Mutations in a minibinder against a bacterial UVR domain-containing protein

The starting design is a helical minibinder of 64 residues that lays its third helix against the target, a bacterial UVR domain-containing protein. All structures and binding outcomes here are computer predictions, not measurements.

Target sequence: MSADHKPKMMLFHVPEDKELLAAYGELSLRHEHLTHILRMTIKSLADLEVTEALDATAYDGAAKLRDRIKTLARQRLGEGEPLLKLQALLERCRRATEKRNDFIHSVWGKELDGEAFRRTNDHSWHPLPTVEELSSLGKEILVLTNQFNEARLMGFLAEALAKRPIAK

Starting design: MSEAEKLLIEVEEVLKNDPNPSALLLRIRKEVKDAYEKGEELTQTQRFNAAEVIQDGKRALRRQ

Here is the predicted structure of the unmutated complex.
């Protein structure tokens, strides 16, 4: 189905394809894991206790979390290689979230006795994503989550923060 | 020095300075100690868990 297709009627649709629904669910869970690591990065940058960090970030979406990390990182790290590496990771997170939002926040529908489609916020109509598209993005998000968490706990960010301890 | 040994040293230091350690900290110490004694590498999950509790413990010491 091309992006120019405009169905005359829309019925809300949940595909019966269990493999597709499983890929959709896995993508959603993987993105929530990425969001959680962003919250833990705020914990690290602000030297917070875990409950304190979770309370402070409880209602932040991914975009706000990334903005807060940018602000805290500039304050804590200053200009230099650690900040540049963190900003590169954040840009990769931004792109992955945008891809996920394109699939997840579109309205999945179906013409009466017709093909399934999704409608995006710009009112365009697109084919439903394939299992491979959803699974590939989910794997990308998993890799990114692990790279970010490694950086925060054991890698370049952890090392940079160790050189910049916060006084009592 | 292996990664398991490095992490074990840090976990033991956190534990020495914690008069009331959590069940999580004790479980992580056991996992890291077992891997070290067997000459086995830690899984990524074990590495992350150990690093997290070490950071939390160090923070708690700074905040005393």
């Amino acid at each position: 189905m091309s992006a120019d297709h405009k169905p005359k009627m829309m019925l809300f649709h949940v595909p019966e394809d269990k493999e597709l629904l499983a890929a959709y669910g896995e993508l959603s869970l993987r993105h929530e894991h990425l969001t959680h690591i962003l919250r833990m990065t705020i914990k690290s940058l602000a030297d917070l206790e875990v409950t304190e960090a979770l309370d402070a970030t409880a209602y932040d979406g991914a975009a706000k979390l990334r903005d807060r990390i940018k602000t805290l990182a500039r304050q804590r790290l200053g200009e230099g290689e650690p900040l540049l590496k963190l900003q590169a990771l954040l840009e990769r997170c931004r792109r992955a979230t945008e891809k996920r939002n394109d699939f997840i926040h579109s309205v999945w529908g179906k013409e009466l006795d017709g093909e399934a489609f999704r409608r995006t916020n710009d009112h365009s109509w697109h084919p439903l994503p394939t299992v491979e598209e959803l699974s590939s993005l989910g794997k990308e998000i998993l890799v990114l989550t692990n790279q970010f968490n490694e950086a925060r706990l054991m890698g370049f960010l952890a090392e940079a923060l160790a050189k910049r301890p916060i006084a009592k | 020095m292996s990664e398991a040994e490095k992490l074990l040293i840090e976990v033991e230091e956190v534990l020495k300075n914690d008069p009331n350690p959590s069940a999580l900290l004790l479980r992580i110490r056991k996992e890291v100690k077992d891997a070290y004694e067997k000459g086995e590498e830690l899984t990524q999950t074990q590495r992350f868990n150990a690093a997290e509790v070490i950071q939390d413990g160090k923070r708690a010491l700074r905040r005393q």

Early in that helix, the binder's Phe48 and Ala51 cover a hydrophobic patch formed by target Leu153 and Met154, while binder Arg47 pairs with target Glu150. In the middle, binder Glu52 and Asp56 meet the target's positively charged Lys43. At the far end, binder Arg59, Arg62 and Arg63 face an acidic stretch running from target Asp47 to target Glu52. The binder's first helix adds a contact from Glu3 to target Met154.

Trial 1 puts alanine in place of binder Arg59 and tyrosine in place of Arg62. Arg59 lies along target Asp47, Leu48 and Glu49, hydrogen bonds to the Asp47 backbone and forms a salt bridge with target Glu52, while Arg62 pairs with Asp47. The two mutations are predicted to weaken binding greatly. The variant has no reliable placement on the target, so its contacts are unknown. Removing two positive charges beside an acidic loop is a plausible cause. The starting design remains the working design.

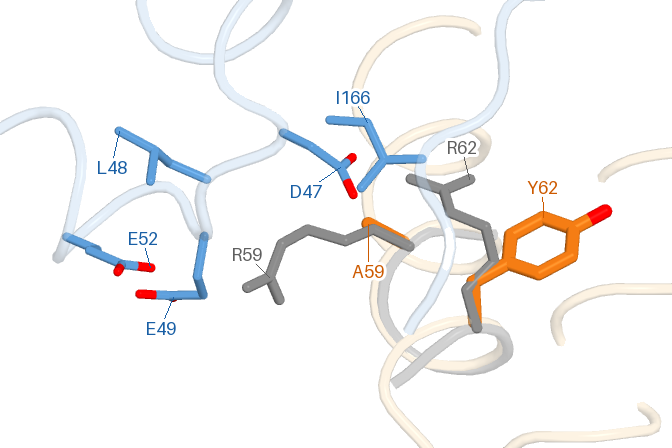
Alanine in place of binder Arg59 and tyrosine in place of Arg62, overlaid on the earlier pose near target Asp47, Leu48, Glu49 and Glu52, with old side chains gray, new ones orange and target residues blue. Each close-up shows one of several predicted models, with close polar atoms joined by dashes; a bond that most other predictions lack is treated as absent in the text.

Trial 2 puts leucine in place of binder Asp56, which forms a salt bridge with target Lys43. With this mutation, the binder's modelled hold loosens sharply, and the leucine is dropped. No dependable arrangement of the complex emerges. Leucine is branched much like aspartate but has no charge, which suggests that the pairing with the lysine is what matters.

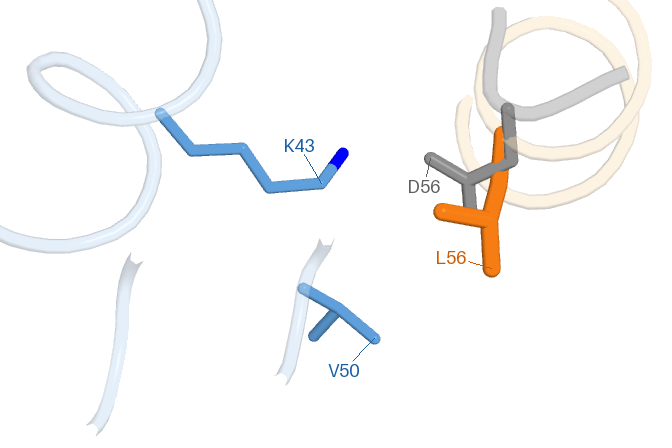
Leucine in place of binder Asp56, overlaid on the earlier pose beside target Lys43 and Val50.

Trial 3 puts isoleucine in place of binder Glu3 and lysine in place of Arg47. Both original residues rest on target Met154, and Arg47 also pairs with target Glu150. Predicted binding goes down, and neither mutation is kept. Ile3 makes no lasting contact, while Lys47 still reaches Met154 but lacks the salt bridge. Binder Phe48 also picks up a contact with Met154. Arginine's broad, flat tip may serve both target partners better than lysine can, although the change at position 3 could share the blame.

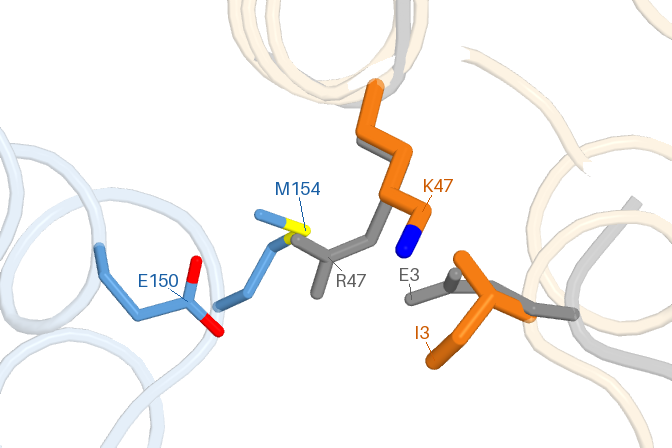
Lysine in place of binder Arg47 and isoleucine in place of Glu3, with target Glu150 and Met154.

Trial 4 puts tryptophan in place of binder Phe48, whose ring lies against target Asn149, Glu150 and Leu153. The variant's predicted affinity increases, and it becomes the working design. Trp48 keeps those contacts, extends to target Asn146 and hydrogen bonds to Glu150. A larger ring with an NH donor probably suits this spot, where the hydrophobic patch meets polar residues. Farther along, binder Arg59 loses its hydrogen bond to target Asp47 and its salt bridge with target Glu52, while binder Arg63 switches its salt bridge from the former residue to the latter.

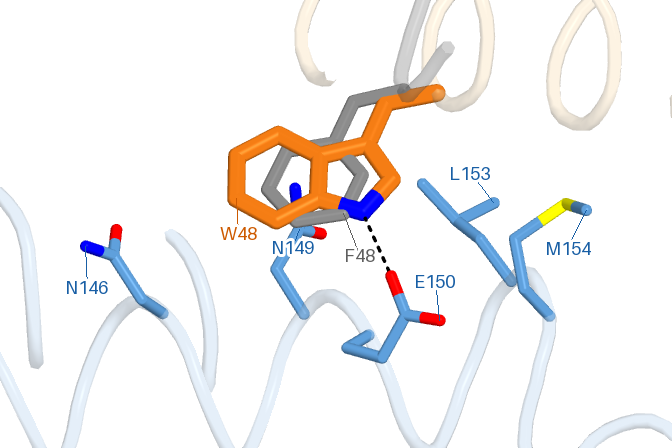
Tryptophan in place of binder Phe48, with target Asn146, Asn149, Glu150 and Leu153.

Trial 5 puts arginine in place of binder Gln55 and asparagine in place of Arg59. Gln55 hydrogen bonds to the backbone of target Arg152, and Arg59 runs along target Asp47, Leu48 and Glu49. The variant shows reduced binding in the prediction and is set aside. Arg55 trades the hydrogen bond for contact with target Leu161, Asn59 reaches only Asp47, and binder Ala51 parts from target Met154. Either the missing bond or the thinner coverage of the loop could be responsible.

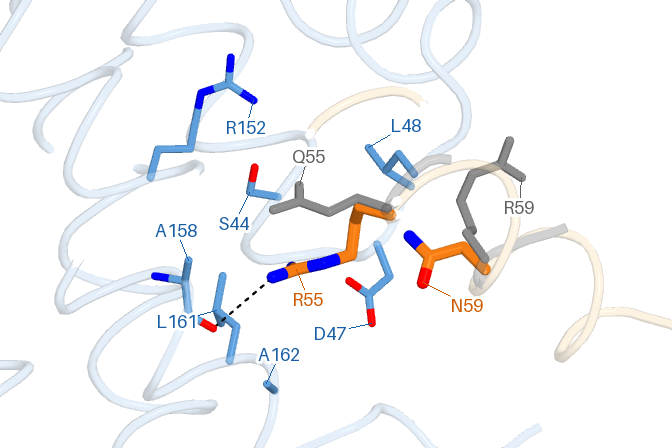
Arginine in place of binder Gln55 and asparagine in place of Arg59, with target Asp47, Leu48, Arg152 and Leu161.

Trial 6 puts valine in place of Ile28, which sits in the binder's second helix and has no persistent contact with the target. In this binder, the mutation does not appreciably alter computed binding, so the working design keeps isoleucine. Val28 also stays off the interface, which may be why the smaller side chain is tolerated. Elsewhere, binder Gln44 gains a hydrogen bond to target Glu150, and binder Arg47 loses contact with target Met154.

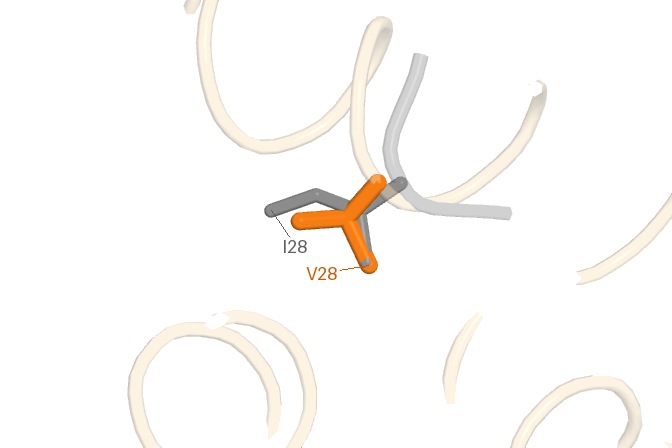
Valine in place of binder Ile28, with no target residue close enough to draw.

Trial 7 puts threonine in place of binder Trp48 and tryptophan in place of binder Glu52. Trp48 covers target Asn146, Asn149, Glu150 and Leu153, while the glutamate bridges target Lys43 and Arg152 and leans on Leu153. Together the mutations are expected to weaken binding severely, and both are discarded. No trustworthy bound position is found. Losing the broad ring, losing the salt bridges or both could explain this.

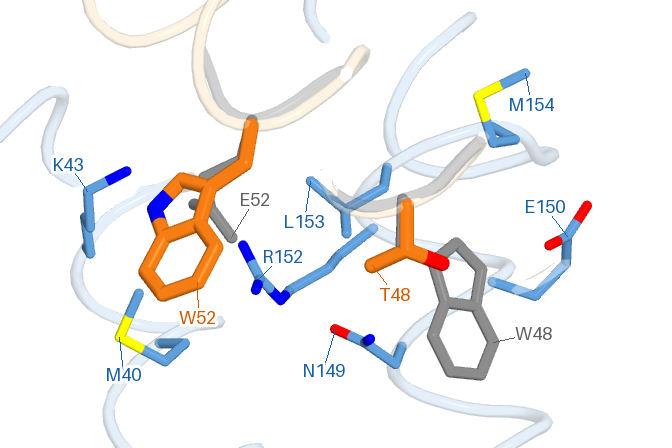
Threonine in place of binder Trp48 and tryptophan in place of binder Glu52, overlaid on the earlier pose near target Lys43, Glu150, Arg152 and Leu153.

Trial 8 combines tryptophan in place of binder Glu52, the partner of target Lys43 and Arg152, with isoleucine in place of binder Glu3, which now only grazes target Met154. With this pair, the predicted hold loosens greatly, and the working design stands. Ile3 likewise grazes Met154. Trp52 forms no salt bridges and merely brushes target Lys43 and Leu153, and binder Arg47 lets go of target Glu150 and Met154. The contacts point to the lost charge pairs as the likelier cause, though neither mutation is tested alone.

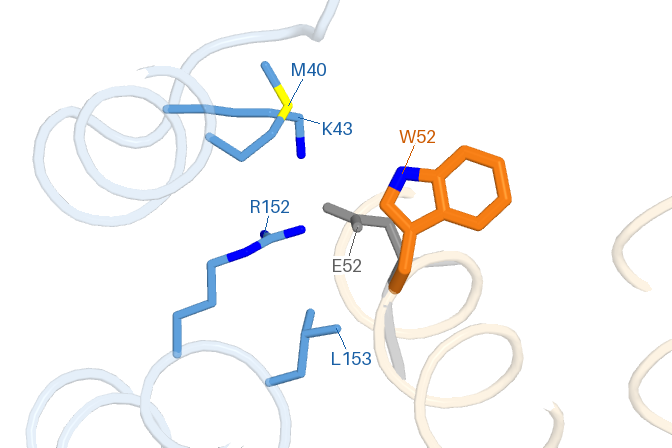
Tryptophan in place of binder Glu52, with target Met40, Lys43, Arg152 and Leu153.

Trial 9 puts histidine in place of binder Arg47 and leucine in place of Asp56. Arg47 engages target Glu150 and Met154, and Asp56 pairs with target Lys43. Computed binding goes down steeply, and the pair is not carried forward. The binder cannot be placed with any certainty. Leu56 alone has a similar effect in trial 2, so this result says little about the histidine.

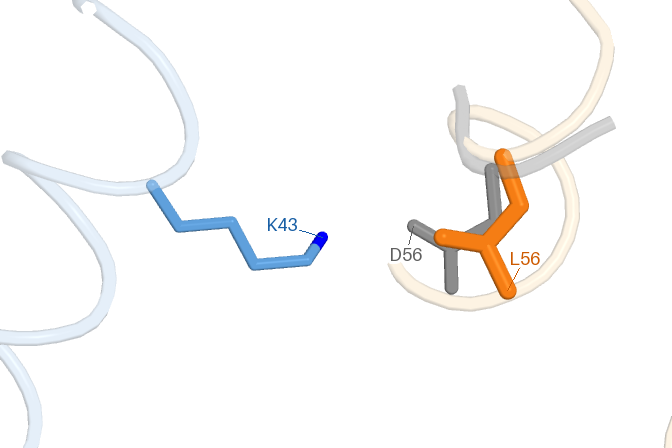
Leucine in place of binder Asp56, overlaid on the earlier pose beside target Lys43.

Trial 10 puts histidine in place of binder Arg63, which hydrogen bonds to the backbone of target Asp47 and pairs with target Glu52. The variant's modelled affinity is roughly maintained, and the working design retains arginine. His63 only skims Asp47, but binder Arg59 takes over both interactions. The neighbouring arginine appears able to cover for the missing one.

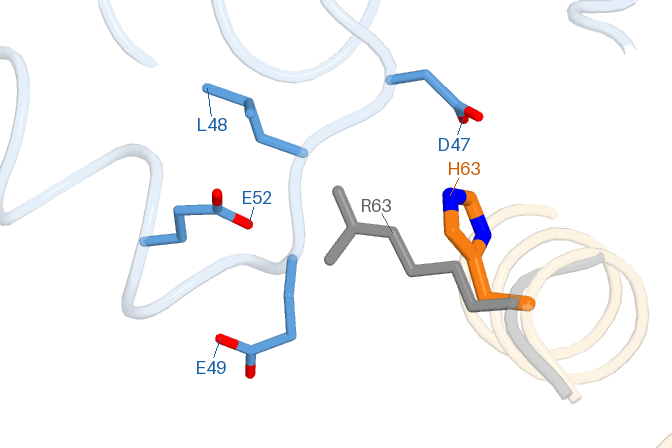
Histidine in place of binder Arg63, with target Asp47, Leu48, Glu49 and Glu52.

Trial 11 puts tyrosine in place of binder Trp48 and lysine in place of Arg62. Trp48 spans the target surface from Asn146 to Leu153 and hydrogen bonds to Glu150, while Arg62 pairs with target Asp47. The variant shows greatly reduced predicted binding and is dropped. Its position on the target is too uncertain for contacts to explain the loss. Keeping a ring and a positive charge is apparently not enough, so exact shape may matter at one or both sites.

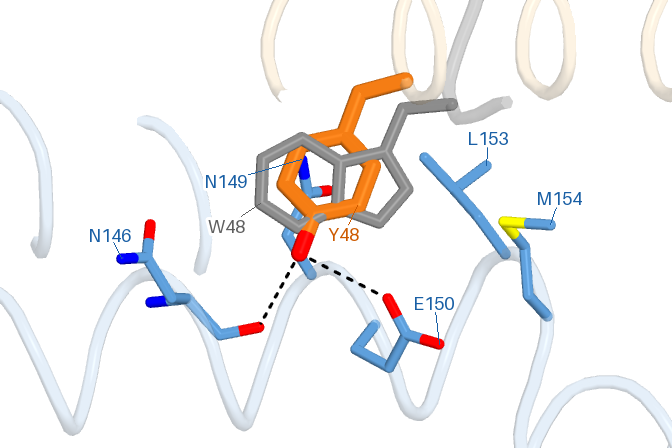
Tyrosine in place of binder Trp48, with target Asn146, Asn149, Glu150 and Leu153.

Trial 12 puts tyrosines in place of binder Arg59 and Arg63. The first lies along target Asp47, Leu48 and Glu49, and the second bonds to target Asp47 and Glu52. In this binder, the pair reduces expected binding drastically, and both arginines stay. No convincing complex is modelled. The likely difference from trial 10 is that neither position keeps a positive charge to compensate for the other, although the bulky rings may also fit poorly.

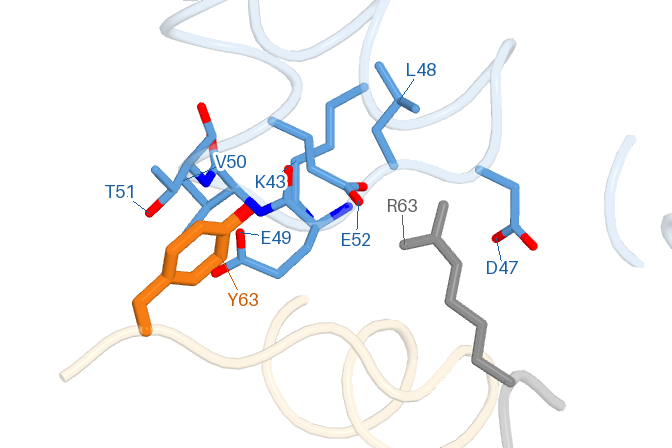
Tyrosine in place of binder Arg63, overlaid on the earlier pose near target Asp47, Leu48, Glu49 and Glu52.

Trial 13 puts asparagine in place of binder Arg47 and methionine in place of Ala51. Arg47 contacts target Glu150 and Met154, and Ala51 sits against target Leu153 and Met154. These mutations are computed to weaken binding by a wide margin and are not kept. Asn47 has no salt bridge and hardly reaches Met154, while Met51 touches the same residues as the alanine. The lost charge may be the cause, or the longer methionine may hold the helix away from the patch.

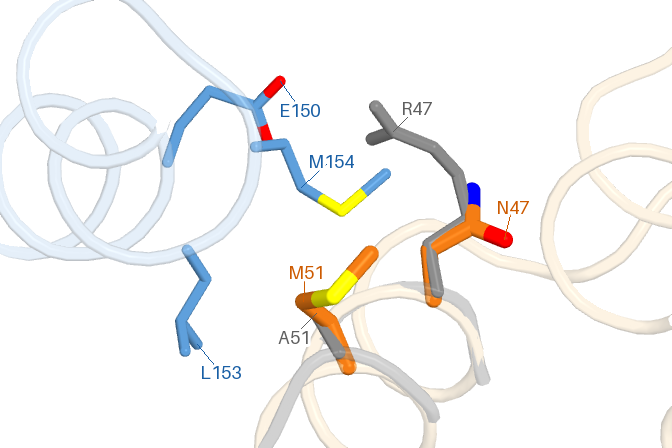
Asparagine in place of binder Arg47 and methionine in place of Ala51, with target Glu150, Leu153 and Met154.

Trial 14 puts glutamine in place of binder Glu3, which lightly touches target Met154, and lysine in place of binder Arg62, which pairs with target Asp47. With these mutations, the modelled hold loosens, and neither is adopted. Gln3 keeps the light touch, but Lys62 makes only glancing contacts with target Asp47, Pro165, Ile166 and Lys168. Binder Arg47 loses target Glu150 and Met154, and binder Arg59 comes near the like charge of target Lys43. Lost salt bridges at both ends of the interface probably account for the decline.

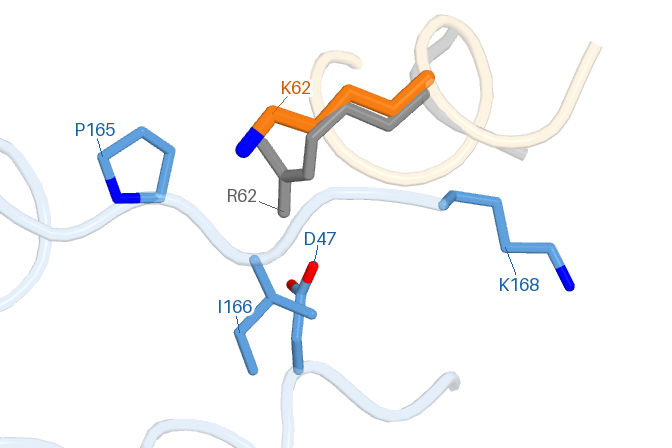
Lysine in place of binder Arg62, with target Asp47, Pro165, Ile166 and Lys168.

Trial 15 puts lysine in place of Asn20, in a binder loop, and glutamate in place of Leu24, in its second helix. Neither original residue has a lasting contact with the target. Predicted binding goes up, and both mutations join Trp48 in the working design. The contacts do not explain the gain: the new residues stay off the interface, binder Arg47 loses target Met154, and binder Arg59 nears target Lys43. An effect on the binder's own fold or charge distribution is possible.

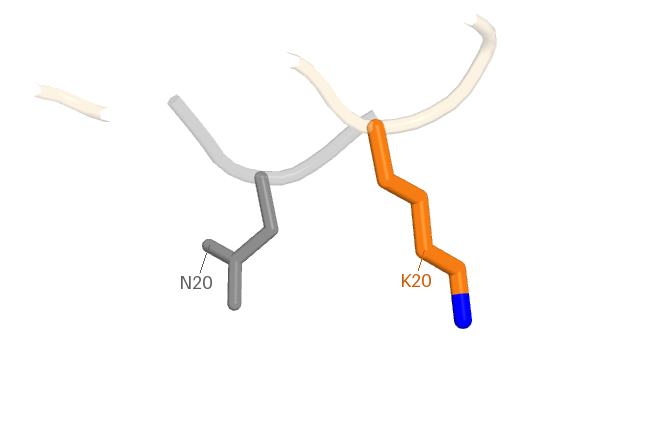
Lysine in place of binder Asn20, with no target residue near enough to show.

Trial 16 puts proline in place of binder Ala23 and valine in place of Ile28, both in the second helix and without a regular target partner. The variant's computed affinity is about the same, and the working design is left as it is. Neither new residue engages the target. Proline often disrupts a helix, but may be tolerated here because it lies near the helix's beginning.

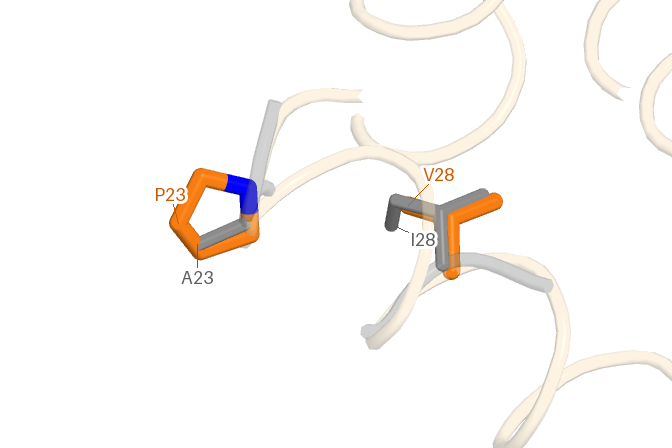
Proline in place of binder Ala23 and valine in place of Ile28, with no target residue within drawing range.

Trial 17 puts tyrosine in place of binder Leu26 and valine in place of Ile28, again in the second helix and without stable target contacts. The variant shows improved predicted binding and becomes the working design. Both new residues remain off the interface, but binder Glu3 and Arg47 settle onto target Met154 as binder Leu7 leaves it, and binder Arg59 no longer crowds target Lys43. Since Val28 makes little difference in earlier trials, Tyr26 or the combination may act indirectly, by adjusting how the binder's helices pack.

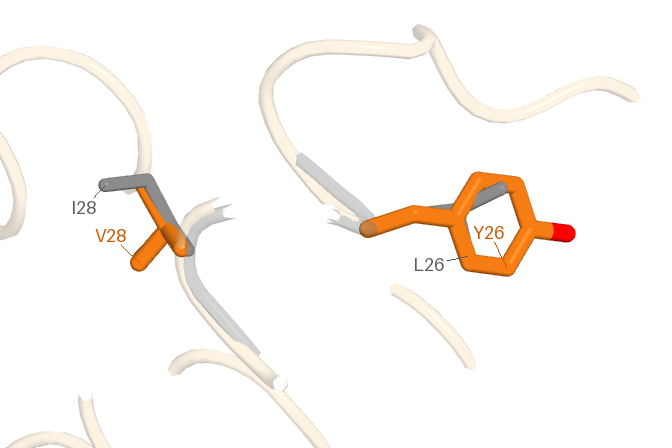
Tyrosine in place of binder Leu26 and valine in place of Ile28, with no target residue close enough to draw.

This variant is the best design overall, carrying Lys20, Glu24, Tyr26, Val28 and Trp48. It is predicted to bind far better than the starting design, and its interface is modelled with confidence.

Final design: MSEAEKLLIEVEEVLKNDPKPSAELYRVRKEVKDAYEKGEELTQTQRWNAAEVIQDGKRALRRQ

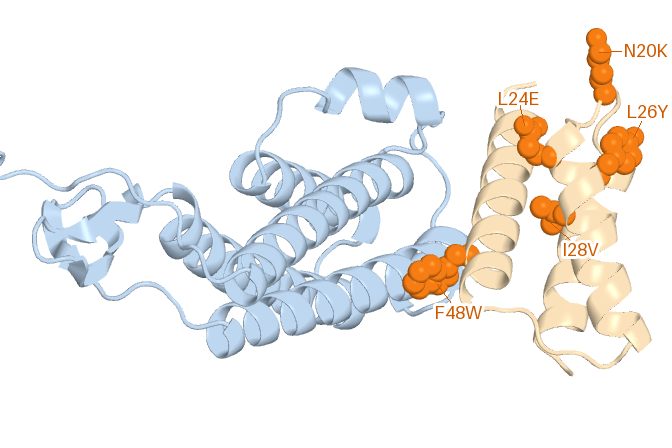
The whole final complex, with the target pale blue, the binder pale orange and the side chains that differ from the start as orange spheres.

The predictions favor a helix that covers the target's Leu153 and Met154 and matches the charges around them. At that patch they prefer tryptophan at binder position 48, flanked by Arg47 to pair with target Glu150 and by the small Ala51, with Glu3 resting on target Met154. The middle of the helix calls for acidic side chains, with binder Glu52 facing target Lys43 and Arg152 and binder Asp56 facing Lys43, while binder Gln55 hydrogen bonds to the target backbone, at Leu153 in the final design. The loop around target Asp47 is best met by arginines at binder positions 59, 62 and 63, of which the last tolerates histidine while Arg59 remains.

The predictions argue against leucine at binder position 56. On the less direct evidence of paired mutations, they also argue against tryptophan at 52, smaller residues at 48, removing two of the loop-facing arginines together, and replacing Arg47 or Arg62, even with lysine. Away from the interface, they favor Lys20 with Glu24 and Tyr26 with Val28, possibly as support for the helix that makes the contacts.